Researcher: The target is a ubiquitin-conjugating enzyme from Ajellomyces capsulatus: MAAVVPRSFRLLEELENGEKGRGAEACSYGLANGDDVTMTNWNGTILGPPHSVHENRIYSVNIKCGENYPDLPPTIHFVSKVNLPCVDPRNGKVDLTKLPRLAIWKREFTMETILLEIRRQAKCYKEMPRDIRAY

The starting design is a 93-residue minibinder: SRSLREAILRYLDIALEYAASGEFSPNPEERARIEFDLQSLRRAVLPAPGGDFSELKERMRSIVKSGSPYSRFVSRLVRFFVRLLEQAERRRR

Predicted starting complex, target first:
Amino acid sequence: MAAVVPRSFRLLEELENGEKGRGAEACSYGLANGDDVTMTNWNGTILGPPHSVHENRIYSVNIKCGENYPDLPPTIHFVSKVNLPCVDPRNGKVDLTKLPRLAIWKREFTMETILLEIRRQAKCYKEMPRDIRAY
Amino acid sequence: SRSLREAILRYLDIALEYAASGEFSPNPEERARIEFDLQSLRRAVLPAPGGDFSELKERMRSIVKSGSPYSRFVSRLVRFFVRLLEQAERRRR
């Protein structure tokens, strides 16, 4: 069968990129637990863009790369409430179809791609979050 | 632990299958070297040294140092394995 980059090798590349700090001024990401042999559960952060209602805020997300990643997208949940069009206000789940550049998933998209696109939406969105609680 | 060793062996099996596909390198000599390195790692994992992974880590690092300079994949894999082994050692202390 034609060789497609295995899930584990994509995740090893993403782990290396996250550790090297590429994009560190805008977002970060890495394994939630250092002993996660399946590399399923990740933590990410998004720095609120300057000149936005999110300025100087750091938002934490949980990222789950399921068994079919990267053929299927990861699932992403904000840890705290945030008022963004792509975030379900009930549970913090990110709806990738609300991020136009990612609406049709492609396996070359990465966790970093998603975090940066969420941040881009936050830069343009003016409604200020009032009540921040854990989901 | 047995679960960690099984996970490492599974990664090595996946890596061997992918290396055999030729996607890492169309060069047969590079493929053969990568496969040799991966099989060497697999053989190093099979012994069960009890809770001290020092010899295994040393073998893994030696394979990377002397192995294929063309495959960042092997070095990434070894770095991840060493990280997992070190985490397991810390939990036992």
């Amino acid at each position: 069968m034609a060789a497609v980059v295995p899930r584990s090798f994509r995740l090893l590349e993403e782990l290396e990129n996250g550790e090297k700090g590429r994009g560190a001024e805008a977002c970060s990401y890495g394994l939630a637990n250092g002993d996660d042999v399946t590399m399923t559960n990740w933590n990410g952060t998004i720095l609120g863009p300057p000149h936005s209602v999110h300025e100087n805020r750091i938002y934490s997300v949980n990222i789950k790369c399921g068994e079919n990643y990267p053929d299927l997208p990861p699932t992403i949940h904000f840890v705290s409430k945030v008022n963004l069009p792509c975030v379900d206000p009930r549970n913090g789940k990110v709806d990738l179809t609300k991020l136009p550049r990612l609406a049709i998933w492609k396996r070359e998209f990465t966790m970093e791609t998603i975090l940066l696109e969420i941040r881009r939406q936050a830069k343009c969105y003016k409604e200020m979050p009032r009540d921040i609680r854990a989901y | 632990s047995r679960s960690l060793r099984e996970a490492i062996l599974r990664y090595l099996d996946i890596a061997l299958e992918y290396a055999a596909s030729g996607e890492f390198s169309p060069n047969p000599e590079e493929r053969a070297r990568i496969e040799f390195d991966l099989q060497s790692l697999r053989r190093a994992v099979l012994p069960a040294p009890g809770g001290d992974f020092s010899e295994l880590k040393e073998r893994m690092r030696s394979i990377v140092k002397s192995g294929s300079p063309y495959s960042r994949f092997v070095s990434r894999l070894v770095r991840f394995f060493v990280r997992l082994l070190e985490q397991a050692e810390r939990r036992r202390r």

Where do they meet?

Modeller: The site spans the target's N-terminal loop, the helix carrying Phe9, Leu12 and Glu16, and the loop from Gly34 to Met39. It offers nonpolar side chains bordered by acidic ones, and the binder faces it mainly with helices 1 and 4. All structures and outcomes here are computed, not measured.

Researcher: What does p.Leu84Tyr do in the binder's helix 4?

Modeller: Computed binding goes down sharply. Leu84 rests against the target's Asp35 and Val37, whereas the mutant has no reliably predicted bound arrangement. The larger, rigid ring may not fit beside that loop.

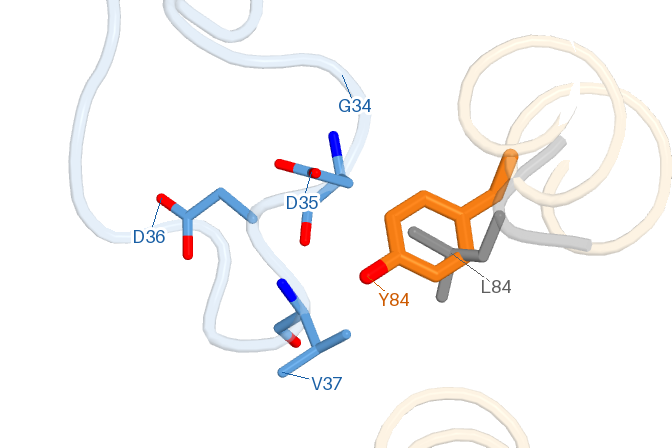
The p.Leu84Tyr substitution, with the old side chain gray, the new one orange, and target residues Gly34 to Val37 blue. Dashes in these pictures mark polar contacts in a single prediction; the text counts only contacts that most of the models share.

Researcher: And p.Phe80Ala, on the same helix?

Modeller: It is computed to be strongly unfavorable. Phe80 covers the target's Leu12, Leu15, Val37 and Met39, spanning helix and loop. With alanine, the binder cannot be placed confidently, probably because a methyl group leaves that hydrophobic patch unfilled.

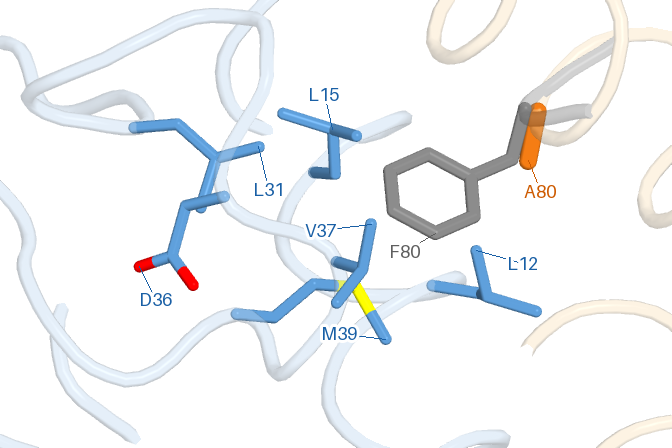
The p.Phe80Ala mutant laid onto the earlier pose, near target Leu12, Leu15, Val37 and Met39.

Researcher: What about p.Ile14Thr in helix 1 with p.Leu38Phe in helix 2?

Modeller: Computed binding goes up, making this mutant the running best. The smaller, more polar Thr14 touches the target's Pro6 as isoleucine does, and neither residue at binder position 38 has a consistent target contact. The contacts do not explain the gain or say which substitution supplies it.

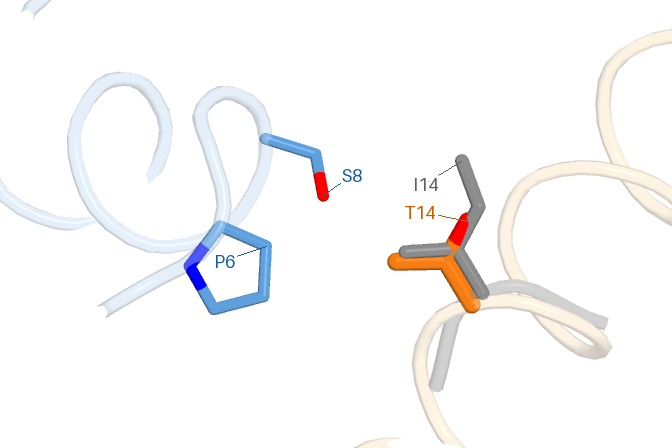
The p.Ile14Thr substitution beside target Pro6 and Ser8.

Researcher: How does p.Glu23Asp fare, in the loop after helix 1?

Modeller: It is computed to be unfavorable. Glu23 lies against the target's Ala3 and hydrogen-bonds to its backbone, while Asp23 only grazes Ala2 and Ala3. The charge is unchanged, so shorter reach is the likely cause.

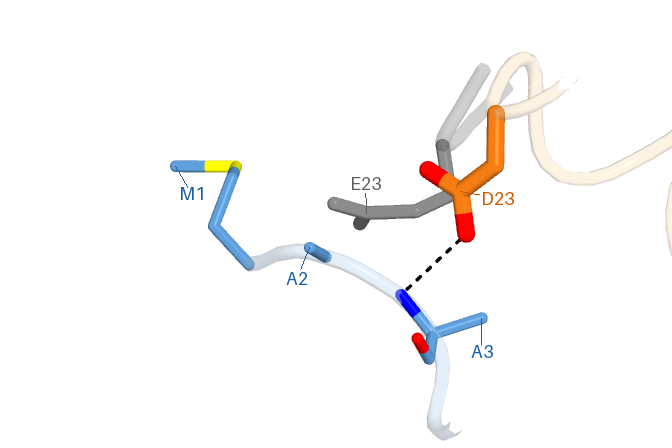
The p.Glu23Asp substitution beside target Met1, Ala2 and Ala3.

Researcher: What happens with p.Arg76Gln in helix 4?

Modeller: Computed binding drops steeply. Arg76 lies along the target's Glu13 and Glu16, forming a salt bridge with the latter. The mutant has no dependable pose, plausibly because neutral glutamine cannot replace that charge pairing.

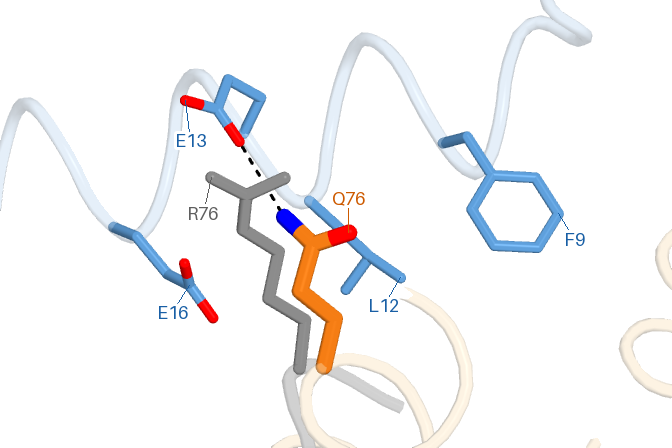
The p.Arg76Gln substitution with target Phe9, Leu12, Glu13 and Glu16.

Researcher: And p.Arg76Val together with p.Arg83Met?

Modeller: Computed binding goes down. Val76 touches the target's Leu12 and Glu16, and Met83 meets its Gly34, but the arginines' salt bridges to target Glu16 and Glu19 are gone. Nonpolar packing seems an incomplete replacement, though the two effects cannot be separated.

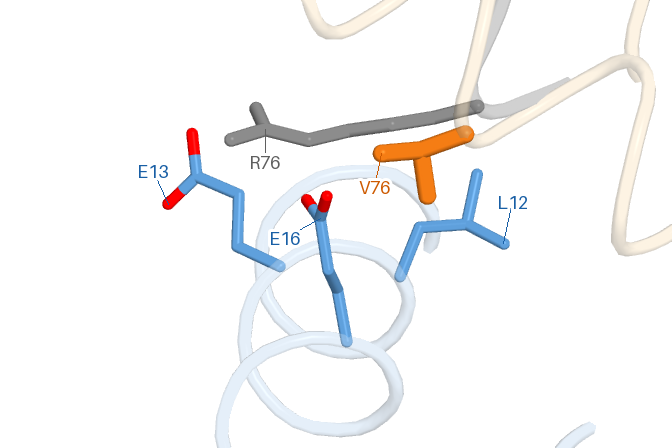
The p.Arg76Val substitution with target Leu12, Glu13 and Glu16.

Researcher: What of p.Tyr18Glu in helix 1 with p.Glu23Gln?

Modeller: The pair is computed to be unfavorable. Tyr18 contacts the target's Ala3, Pro6 and Phe9; Glu18 keeps Pro6 and hydrogen-bonds to target Ser8. Gln23 also meets Pro6, giving up the bond to Ala3.

The interface shifts more widely too. The binder's Tyr11 moves its hydrogen bond from the backbone of target Val37 to that of Ser8, and binder Phe24 and Phe38 replace Thr14 and Ala15 against Pro6 and Phe9. These new contacts apparently fail to compensate.

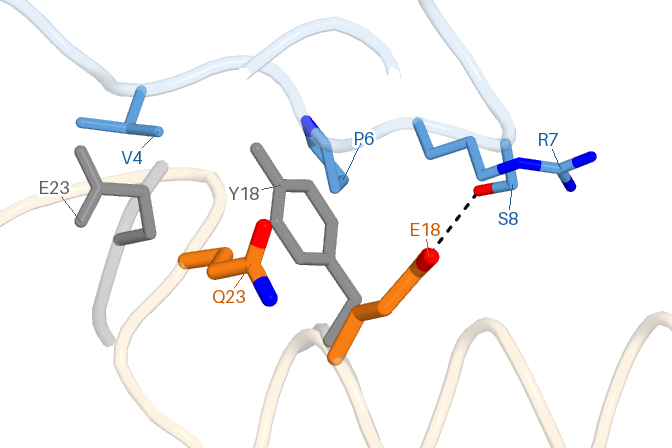
The p.Tyr18Glu and p.Glu23Gln substitutions near target Pro6 and Ser8, with the old binder laid onto the new pose.

Researcher: Suppose p.Ala7Lys, p.Tyr11Asn, p.Tyr18Phe and p.Glu23Pro come together?

Modeller: Computed binding falls a long way, and the pose becomes uncertain. In the running best, Ala7 touches target Val37, while Tyr11 bonds to that residue's backbone and rests on target Ser8 and Met39. Lysine may crowd the loop, and asparagine may not reach it. Phe18 retains a ring, but Pro23 lacks glutamate's hydrogen-bonding group. No single substitution can be blamed.

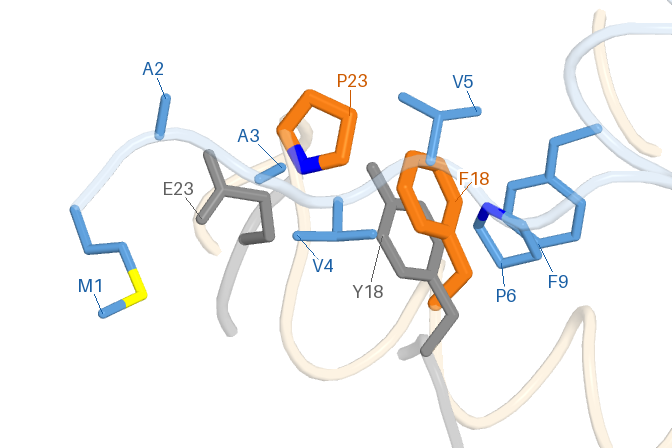
The p.Tyr18Phe and p.Glu23Pro substitutions laid onto the earlier pose, near target Ala3, Pro6 and Phe9.

Researcher: What does p.Phe73Ser do in helix 4?

Modeller: It is computed to be favorable and joins the running best. Phe73 touches the target's Phe9 and Leu12, whereas serine keeps only Phe9, and the binder's Gln87 loses its packing against target Gly34. A large ring seems unnecessary here, but these losses do not explain the improvement.

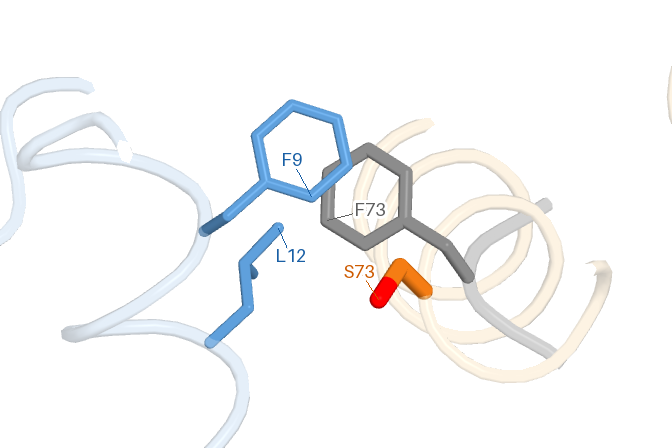
The p.Phe73Ser substitution beside target Phe9 and Leu12.

Researcher: And p.Ser21Ala in helix 1 with p.Glu23Pro?

Modeller: That mutant is computed to be strongly unfavorable. Either residue at position 21 merely brushes the target's Ala3. Pro23 still rests against Ala3 but loses the hydrogen bond to its backbone. That loss, or proline's constraint on the binder's loop, may be responsible.

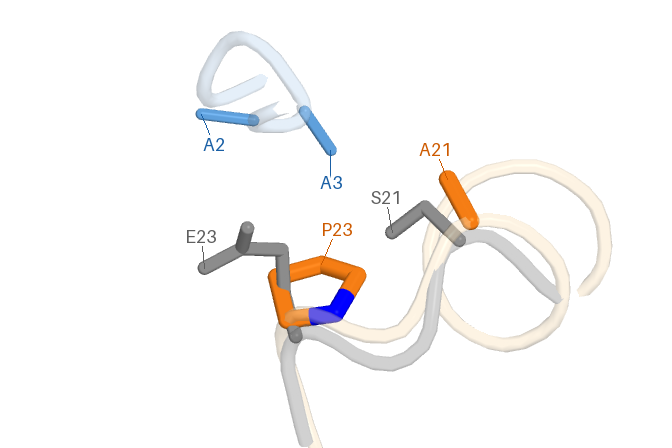
The p.Glu23Pro and p.Ser21Ala substitutions beside target Ala2 and Ala3.

Researcher: How about p.Phe80Thr with p.Arg83Tyr?

Modeller: Computed binding goes far down, with no trustworthy placement of the binder. Threonine is probably too small and polar to replace Phe80 against the target's Leu12, Leu15 and Met39, and tyrosine cannot reproduce Arg83's salt bridge to target Glu19.

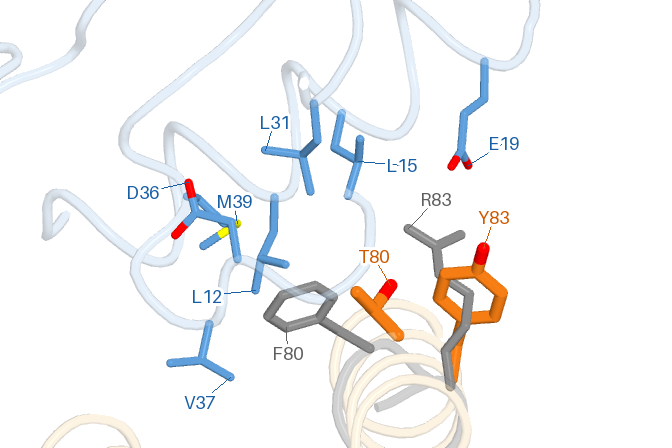
The p.Phe80Thr and p.Arg83Tyr mutant laid onto the earlier pose, near target Leu12, Leu15, Glu19 and Met39.

Researcher: And p.Arg76Met with p.Phe80Ala?

Modeller: This is computed to be very unfavorable, and no clear pose emerges. Methionine offers length without the charge that pairs with target Glu16, while alanine removes the ring from the hydrophobic patch. Since p.Phe80Ala is damaging alone, this says little about methionine itself.

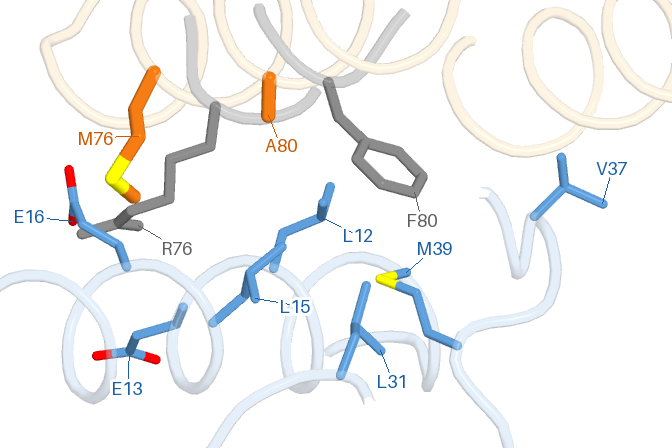
The p.Phe80Ala and p.Arg76Met mutant laid onto the earlier pose, near target Leu12, Leu15, Glu16 and Met39.

Researcher: What follows from p.Tyr11His, p.Ala15Gly, p.Phe24Pro and p.Gln87Ile?

Modeller: Computed binding declines sharply, leaving the mutant's contacts uncertain. Beforehand, Tyr11 engages target Ser8, Val37 and Met39, the binder's Ala15 and Phe24 touch target Phe9, and Gln87 skims target Gly34 and Asp35. Histidine may be too short to preserve tyrosine's hydrogen bond to the Val37 backbone, although its effect is not isolated.

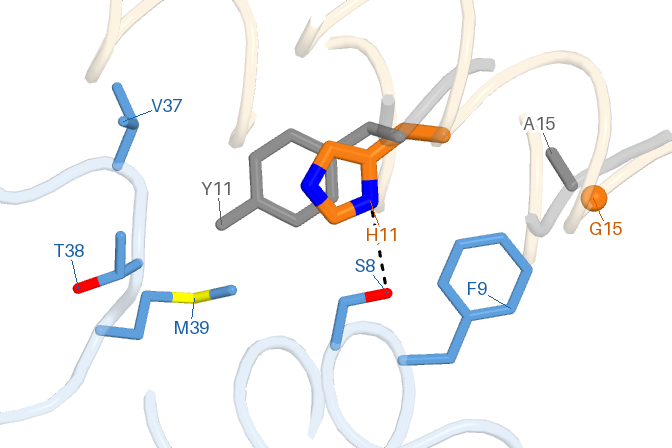
The p.Tyr11His and p.Ala15Gly substitutions with target Ser8, Phe9, Val37 and Met39.

Researcher: What about p.Tyr18Lys alone?

Modeller: It is computed to be highly unfavorable. Tyr18 nestles among the target's Ala3, Val5, Pro6 and Phe9, and with lysine no convincing complex is predicted. A flexible, charged chain probably suits this nonpolar surface poorly, which also fits the mutant carrying glutamate here.

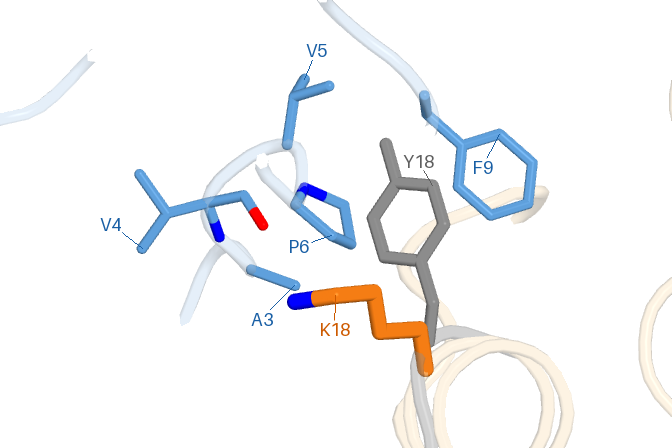
The p.Tyr18Lys mutant laid onto the earlier pose, near target Ala3, Val5, Pro6 and Phe9.

Researcher: And p.Ala15Gly, p.Ser21Ala, p.Phe24Pro and p.Ser71Ala together?

Modeller: Computed binding goes up, and all four enter the running best. Packing on target Phe9 lessens: Gly15 only grazes it, and Pro24 in the loop has no lasting target contact. Ala21 brushes target Met1 as well as Ala3, while position 71 in helix 4 still has no steady partner.

Elsewhere, binder Leu4 gains target Val37 and Phe80 gains target Leu31, while Glu23 loses its packing on Ala3. A small repositioning might underlie the gain. Because Gly15 and Pro24 are tolerated here, their earlier combination more likely suffers from p.Tyr11His or p.Gln87Ile.

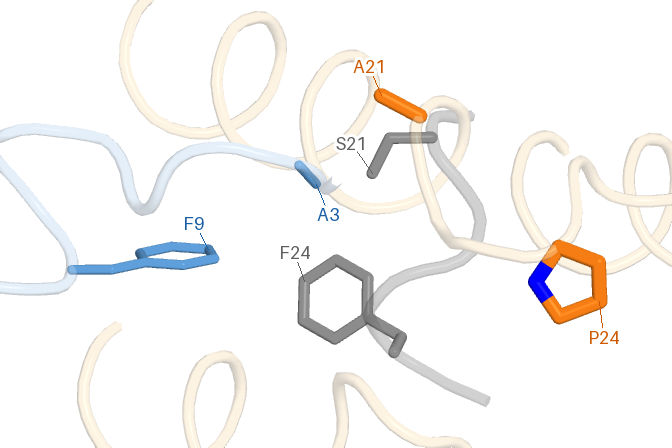
The p.Ser21Ala and p.Phe24Pro substitutions with target Ala3 and Phe9.

Researcher: What do p.Ile8Phe in helix 1 and p.Val64Ala in helix 3 do?

Modeller: They are computed to be favorable together and are carried forward. Neither position contacts the target consistently, before or after. However, binder Phe81 now meets target Val37 as Leu4 and Ala7 leave it, and Arg83 trades its salt bridge with target Glu19 for a hydrogen bond to the Gly34 backbone. Enlarging one side chain and shrinking another may adjust how the binder's helices sit.

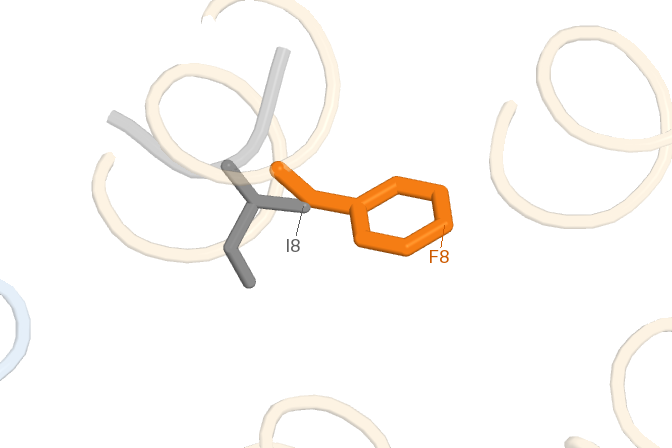
The p.Ile8Phe substitution, with no target residue close enough to draw.

Researcher: Which design comes out best overall?

Modeller: That mutant does, with a confidently modelled interface and computed binding far above the start. It carries p.Ile8Phe, p.Ile14Thr, p.Ala15Gly, p.Ser21Ala, p.Phe24Pro, p.Leu38Phe, p.Val64Ala, p.Ser71Ala and p.Phe73Ser.

Its sequence is: SRSLREAFLRYLDTGLEYAAAGEPSPNPEERARIEFDFQSLRRAVLPAPGGDFSELKERMRSIAKSGSPYARSVSRLVRFFVRLLEQAERRRR

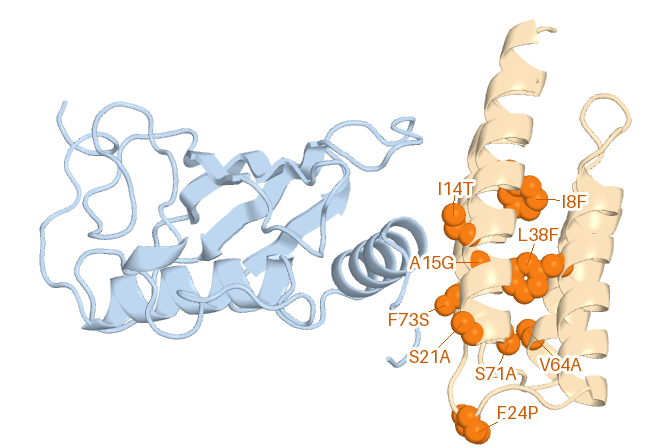
The final complex, with the target pale blue, the binder pale orange, and side chains that differ from the start as orange spheres.

Researcher: So what does this target want from a binder?

Modeller: The predictions favor aromatic residues on its nonpolar surfaces: Phe80 over the target's Leu12, Leu15, Leu31, Val37 and Met39, and Tyr18 against its N-terminal loop and Phe9. They also support Tyr11 reaching the target's Val37 backbone, though that evidence comes only from combined substitutions.

Around these, they favor Arg76 paired with target Glu16, leucine at 84 beside target Asp35, and glutamate's reach at 23. The binder's Arg72 and Arg91 also form salt bridges, to Glu16 and Asp35 respectively, but no mutant tests them. At binder position 73, small serine is preferred to phenylalanine.

The predictions argue against shrinking Phe80, putting a charge at 18, neutralizing Arg76, shortening Glu23 or placing tyrosine at 84. They favor keeping those main contacts while varying the residues around and behind them.